# Tuning a minibinder against a DUF4329 protein

The target is a DUF4329 domain-containing protein from Lachnospiraceae: MIFFDPRSRSDEDYQKDVENGKYDAFRRSDVGGVYTYQTTSDGATLIKDVEPADNDKGHQQTDFLVENGYITSIHSHND

The starting binder is a helical design of 68 residues: SEEEYLKAVARVLRILAEIILEEGSSSLLRKFLSNKKNRALAKRIVKNSKKYPKRMQRDLKIVDKFLQ

Backbone model:
Amino acid sequence: MIFFDPRSRSDEDYQKDVENGKYDAFRRSDVGGVYTYQTTSDGATLIKDVEPADNDKGHQQTDFLVENGYITSIHSHND
Amino acid sequence: SEEEYLKAVARVLRILAEIILEEGSSSLLRKFLSNKKNRALAKRIVKNSKKYPKRMQRDLKIVDKFLQ
């Protein structure tokens, strides 16, 4: 769990999580966002997507769970 | 709400298209688009692609290739 802003987490720390198998991959976006995705034990895909908030004072994190082609869970929160 | 789901579909489509660009794998996008609701929403999003940022428009051109 990232306590403040996942975008400030270093690439080295993300790469460590990928090497340890926590995430399948991470990527940064052109707007300073970051996403990870991973395969869950049930075979679903969990996507965690962090982008700048609309007012540019923080970030919005949205977690998508994709099961058998359906987005079955969407959870968002802003900082 | 349906508006929130449409926005979620657009965000997921961008990410799945970028996985193709970065890793060369289209399997997640193909599986996502095998759902008829997602496929229909993706067609709407691609048709209205000019409403989205330019970098996302490139991602949506990738998605369009899979929408037959």

The site lies mostly on the target's strands. Binder helix 1 runs from a hydrophobic patch around target F64 and I71, past the acidic target pair D49 and E51, to target Y35, Y37 and R27. Binder helices 2 and 3 meet the loop around target G69, while helix 4 approaches target D30 and V31.

All structures and outcomes here are computed predictions, plausible but not verified by measurement. Each candidate adds mutations to the parent sequence, meaning the best design so far. Residues belong to the binder unless labelled as the target's.

## The G69 loop and the neighbouring strands

The first candidate is S25->N + N38->T + R55->K. In the parent sequence, S25 has no lasting target contact, N38 hydrogen-bonds to the backbone of target G69, and R55 rests against target D30 and V31. Set against the parent sequence, the candidate has far superior predicted binding and takes its place.

T38 keeps the hydrogen bond, K55 only grazes target D30, and N25 stays free. Elsewhere, Y5 and N35 gain hydrogen bonds to the backbone of target I71 and N68, respectively, and F32 settles against target G69. Better seating along this loop may explain the gain, though no single mutation can be credited.

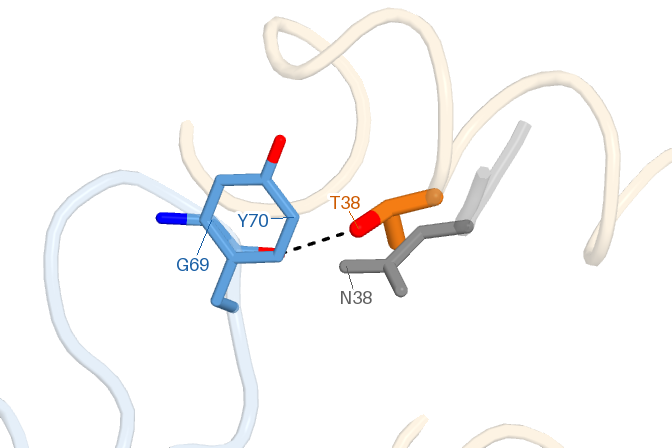
N38->T beside target G69 and Y70, with the old side chain in gray, the new one in orange and target residues in blue. In every panel, a dashed line is a polar contact in that particular model; the text follows the consensus of the predictions, so the two can differ.

Next comes R11->A + I15->L + F32->H. R11 forms a salt bridge with target D49, hydrogen-bonds to target T62 and lies against target F64. I15 touches target Y35, I47 and D49, while F32 covers target V66, G69 and I71. Benchmarked against the parent sequence, this candidate ranks far lower for predicted binding. No reliable bound arrangement emerges, so there are no new contacts to inspect. Removing a charge pair while making a hydrophobic contact more polar is a plausible cause.

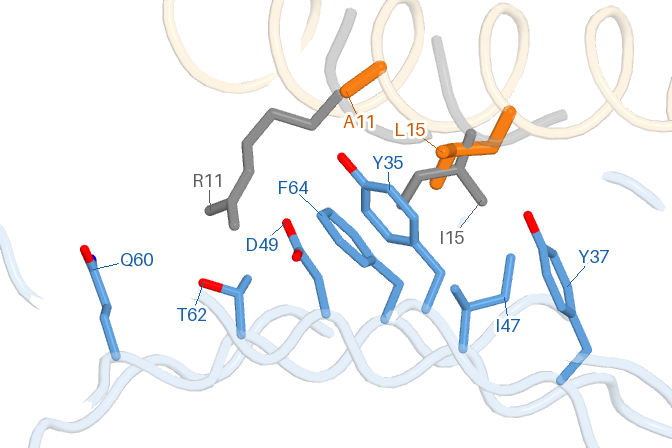
I15->L + R11->A near target Y35, I47, D49, T62 and F64.

In E23->N + F32->M + K37->R, F32 changes alongside K37, which touches target Y70, and E23, which pairs with target R27 and hydrogen-bonds to target Y37. Carrying these mutations, the binder is impaired in modelled binding. R37 adds a hydrogen bond to target Y70, but N23 loses contact and M32 no longer reaches target V66. The shorter, neutral asparagine and the missing aromatic ring could both contribute.

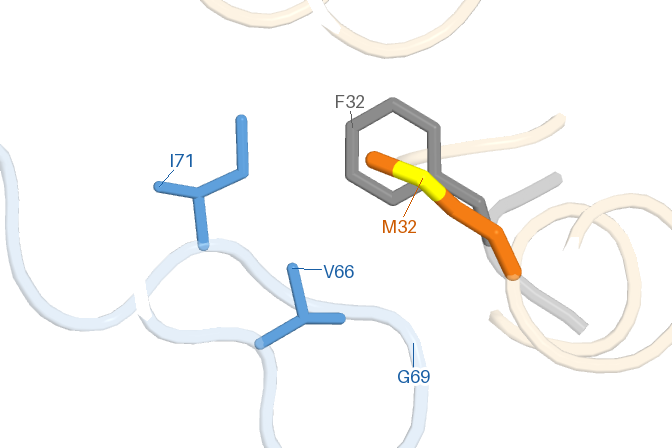
F32->M beside target V66, G69 and I71.

V12->M + K31->E + N35->D alters a valine lying against target F64 and I71, a lysine skimming target G43 and G69, and the asparagine bonded to the backbone of target N68. In the prediction, this candidate looks like a large step backward, and it cannot be placed on the target with confidence. Methionine may crowd a space sized for valine, and aspartate lacks asparagine's ability to donate a side-chain hydrogen bond.

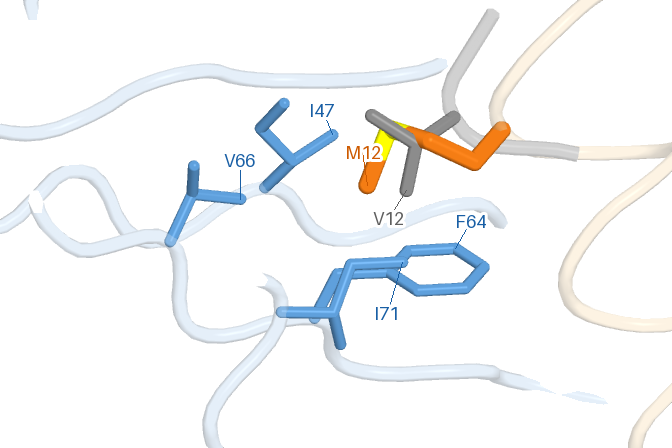
V12->M among target I47, F64, V66 and I71.

## The F64 patch and its surroundings

A8->I + I15->A enlarges a side chain touching target F64 and shrinks the one touching target Y35, I47 and D49. All told, the candidate is predicted to bind more weakly than the parent sequence. I8 extends to target I71 and I74. A15 keeps target Y35 and makes a backbone hydrogen bond to target Y37, but loses target I47 and D49. Extra packing at one spot apparently fails to repay the loss at the other.

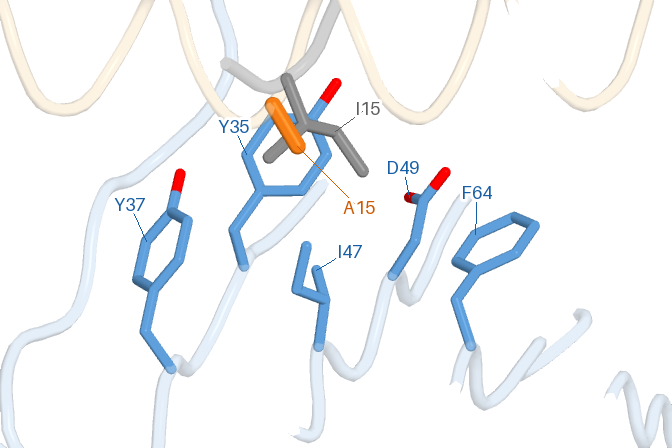
I15->A near target Y35, Y37, I47 and D49.

A8->D + I19->V + K55->E changes the same alanine, along with I19, which lies on target Y35 and Y37, and K55, at the edge of target D30. Checked in silico, it looks like a major downgrade. D8 touches target I74 instead of F64, V19 loses target Y35, and E55 sits close to the negative target D30. Likely penalties include charge repulsion and the cost of stripping water from a carboxylate beside a hydrophobic patch.

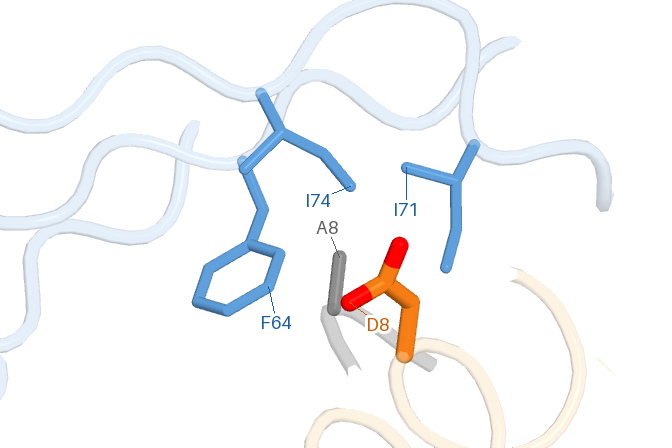
A8->D beside target F64, I71 and I74.

L6->K + T38->N + K55->R replaces a leucine with no stable target contact and restores the starting residues beside target G69 and D30. Set against the parent sequence, its computed binding is far inferior. K6 stays free, N38 still bonds to target G69, and R55 touches target V31. However, F32 loses target G69 and N35 loses its bond to target N68. This mirrors the first candidate and suggests that T38 helps seat the region, although L6->K could also disturb the binder's fold.

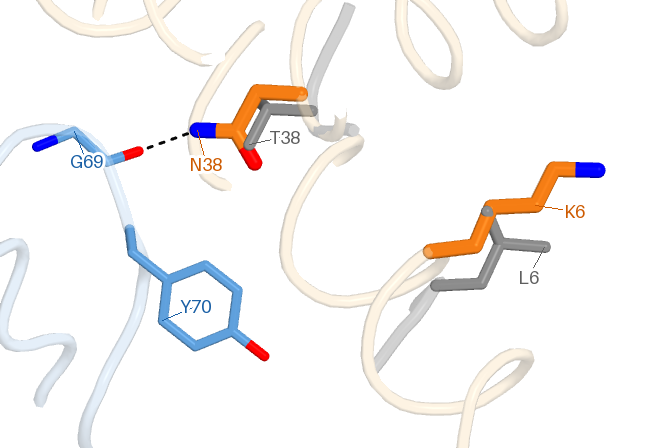
T38->N + L6->K, shown with target G69 and Y70.

## Across the strands, between Y37 and I71

In L16->M + E22->R + L28->Y, the old L16 brushes target I47, E22 forms a salt bridge with target R27, and L28 leans on target Y37. Benchmarked against the parent sequence, the candidate ranks about equally for predicted binding and is not kept. Y28 adds a hydrogen bond to target D24 and contact with target T45, R22 touches target R27 without the salt bridge, and M16 changes little. Gains and losses may cancel.

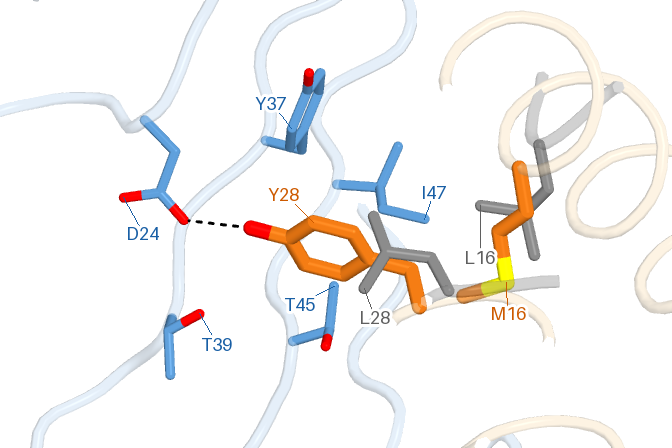
L28->Y + L16->M near target D24, Y37, T45 and I47.

V9->Y + E18->I changes residues that only just reach target I71 and Y35, respectively. With these mutations, the binder's expected binding is impaired. Both new side chains pack against those partners, and Y9 also bonds to the backbone of target G69. Yet A8 loses target F64, and R14 loses its salt bridges to target D49 and E51. The local gains may come at the price of nudging helix 1 out of position.

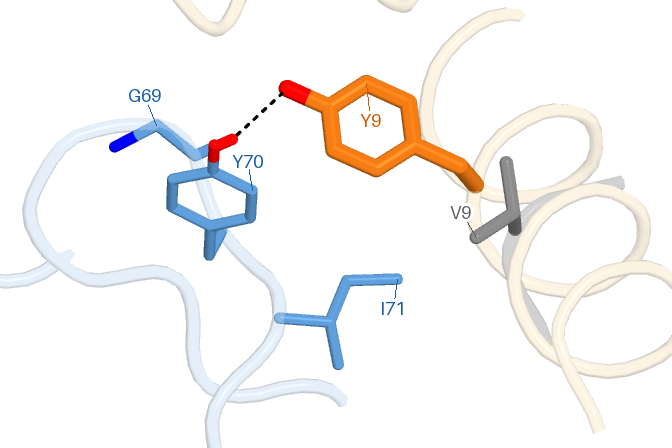
V9->Y beside target G69, Y70 and I71.

Y5->V + K31->L + N35->Q replaces the tyrosine that touches and hydrogen-bonds to target I71, the lysine near target G43, and the asparagine bonded to target N68. As modelled, this candidate looks like a long step backward, with no dependable complex to examine. Valine lacks tyrosine's reach and hydroxyl, and glutamine moves the amide farther out, so lost bonds to the target backbone are a reasonable guess.

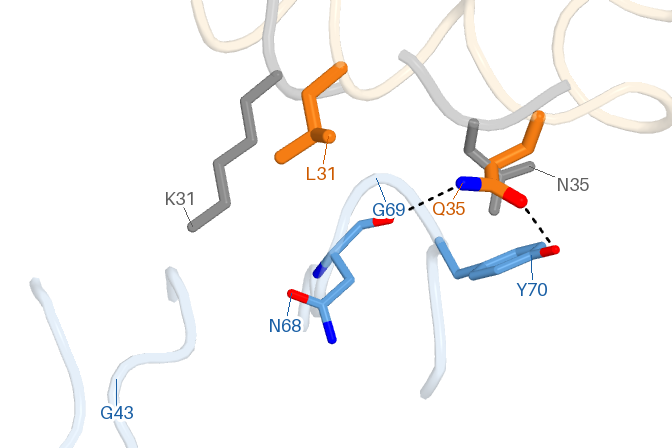
N35->Q + K31->L near target G43, N68, G69 and Y70.

I15->T + E18->K + F32->Y revisits the isoleucine over target I47, the glutamate near target Y35, and the ring over target V66, G69 and I71. All told, predicted binding is about the same, and the parent sequence stays. The binder shifts: T15 hydrogen-bonds to target D49, K18 pairs with target D49 and E51, Y32 retains only target I71, and Y5 lets go of that residue. New polar contacts seem to compensate in a different arrangement, so these mutations need not be harmless in the original one.

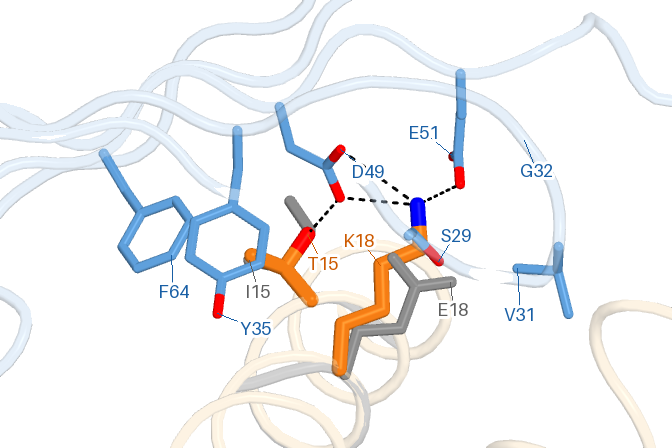
E18->K + I15->T near target V31, Y35, D49 and E51, with the old binder laid onto the new pose.

In L16->F + I19->P + K55->R, the old I19 sits on target Y35 and Y37, while L16 and K55 lightly touch target I47 and D30, respectively. Checked in silico, it looks like a wash and is not carried forward. F16 covers target Y37 and I47, P19 meets target R27, R55 meets target V31, and E23 loses its bond to target Y37. Proline usually strains a helix, but phenylalanine may compensate by taking over packing from I19.

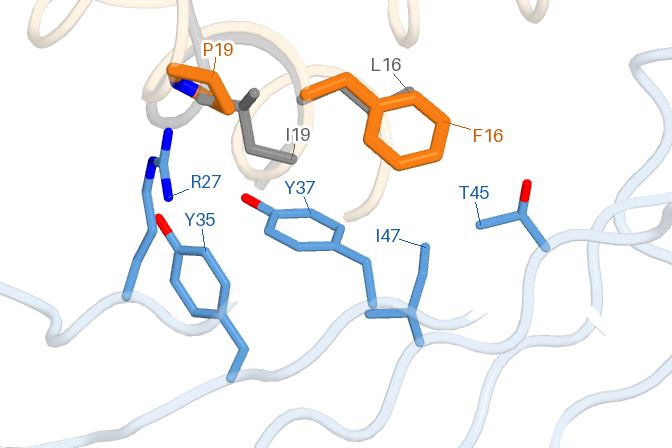
I19->P + L16->F near target R27, Y35, Y37 and I47.

## R27 and the D30 loop

E22->K + P53->S reverses the charge paired with target R27 and replaces a loop proline that has no lasting target contact. Set against the parent sequence, the candidate has superior predicted binding and becomes the new parent sequence.

K22 still lies against target R27, and S53 stays free. Elsewhere, R11 gains a salt bridge to target E51, R14 reaches target V31, and E18 bonds to the backbone of target D30. Helix 1 may settle more favorably, through either the altered charge or a more flexible binder loop. Since the candidate containing E22->R showed no gain, positive charge alone is an uncertain explanation.

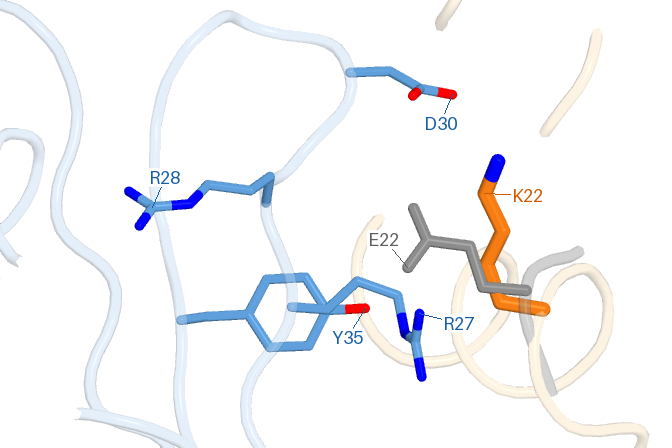
E22->K beside target R27, R28, D30 and Y35.

A10->K + S27->K + D59->Y changes residues that all lack persistent target contacts. Benchmarked against the parent sequence, it ranks higher for predicted binding, and all three mutations are carried forward. The lysines remain free, while Y59 rests on target D30 and hydrogen-bonds to it. E18 gains contact with target S29 and a bond to target Y35, although R58 loses its salt bridge to target D30. A long, neutral hydrogen-bond donor plausibly suits this acidic spot better than aspartate, and the lysines may help indirectly.

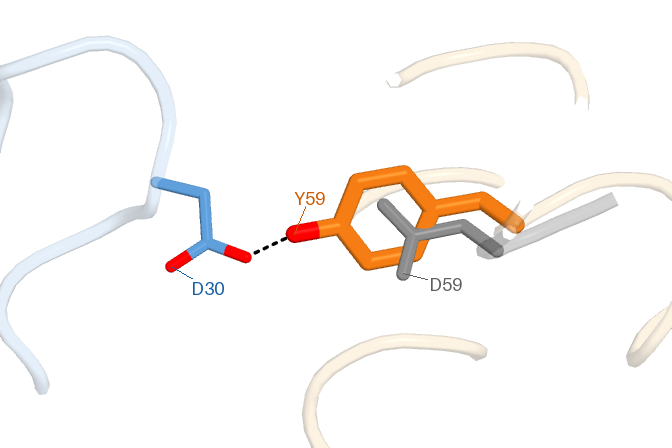
D59->Y beside target D30.

R11->G + E18->K + Y59->V changes that tyrosine, the glutamate engaging target S29, D30 and Y35, and the arginine spanning target D49, E51, T62 and F64. Carrying these mutations, the binder is severely impaired in computed binding. K18 forms a salt bridge with target D30, but G11 and V59 make no lasting contact, and R14 loses target E51. The missing long side chains probably outweigh the new charge pair, and glycine may also loosen helix 1.

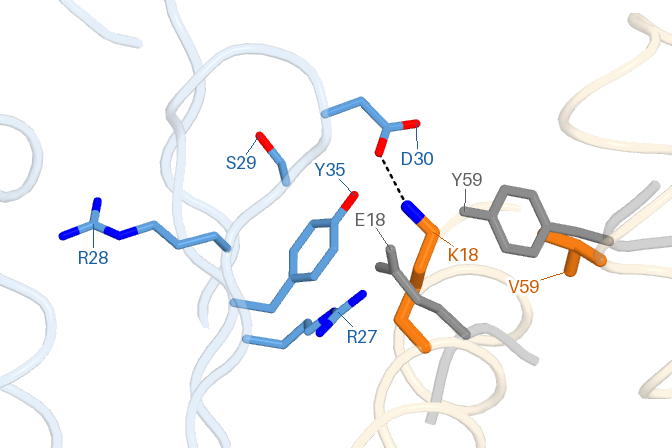
E18->K + Y59->V near target S29, D30 and Y35.

I15->V + E18->I + K55->Y replaces the isoleucine on target Y35, I47 and D49, together with E18 and K55, which now hydrogen-bond to the backbone of target D30. In the prediction, this candidate looks like a big step backward. V15 loses target D49, I18 touches target S29 and Y35, and Y55 rests on target D30, with the old hydrogen bonds gone. Packing alone seems a poor substitute along this polar loop.

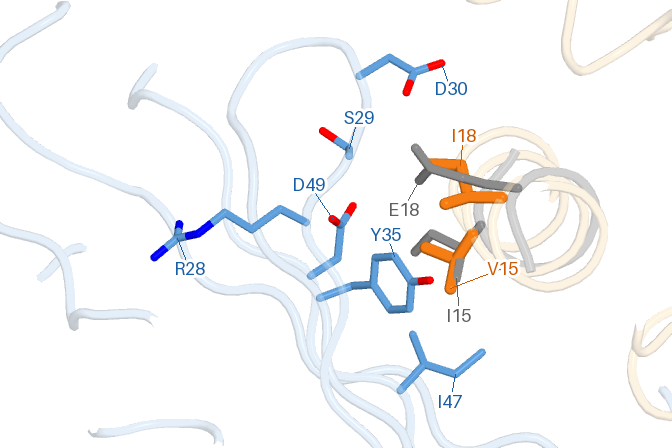
E18->I + I15->V near target S29, D30, Y35, I47 and D49.

## The whole interface

The best design carries S25->N + N38->T + R55->K + E22->K + P53->S + A10->K + S27->K + D59->Y. Its predicted binding is far better than that of the start, and its interface is modelled with confidence.

Its sequence is: SEEEYLKAVKRVLRILAEIILKEGNSKLLRKFLSNKKTRALAKRIVKNSKKYSKKMQRYLKIVDKFLQ

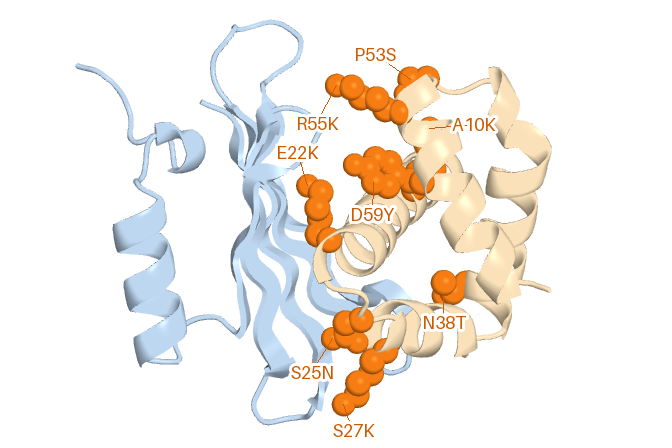
The final complex, with the target in pale blue, the binder in pale orange and side chains that differ from the start as orange spheres.

The predictions favor a binder that covers the patch around target F64, V66 and I71 with a small A8, a compact V12 and aromatic Y5 and F32. They favor long, positive R11 and R14 facing target D49 and E51, hydrophobic I15 and I19 over target Y35 and its neighbours, and an acidic E23 beside target R27. At the edges, they favor hydrogen bonds: Y5, N35 and T38 to the target backbone from N68 to I71, and E18, K55 and Y59 around target D30, which also pairs with K22 in the final design.

Candidates tend to fare worse in the predictions when they remove R11, put an acid at position 8 or 55, shrink I15 without compensation, or trade edge hydrogen bonds for packing alone. Because the mutations come in groups, each of these preferences is an inference, and any new contact is best judged alongside what the rest of the interface loses.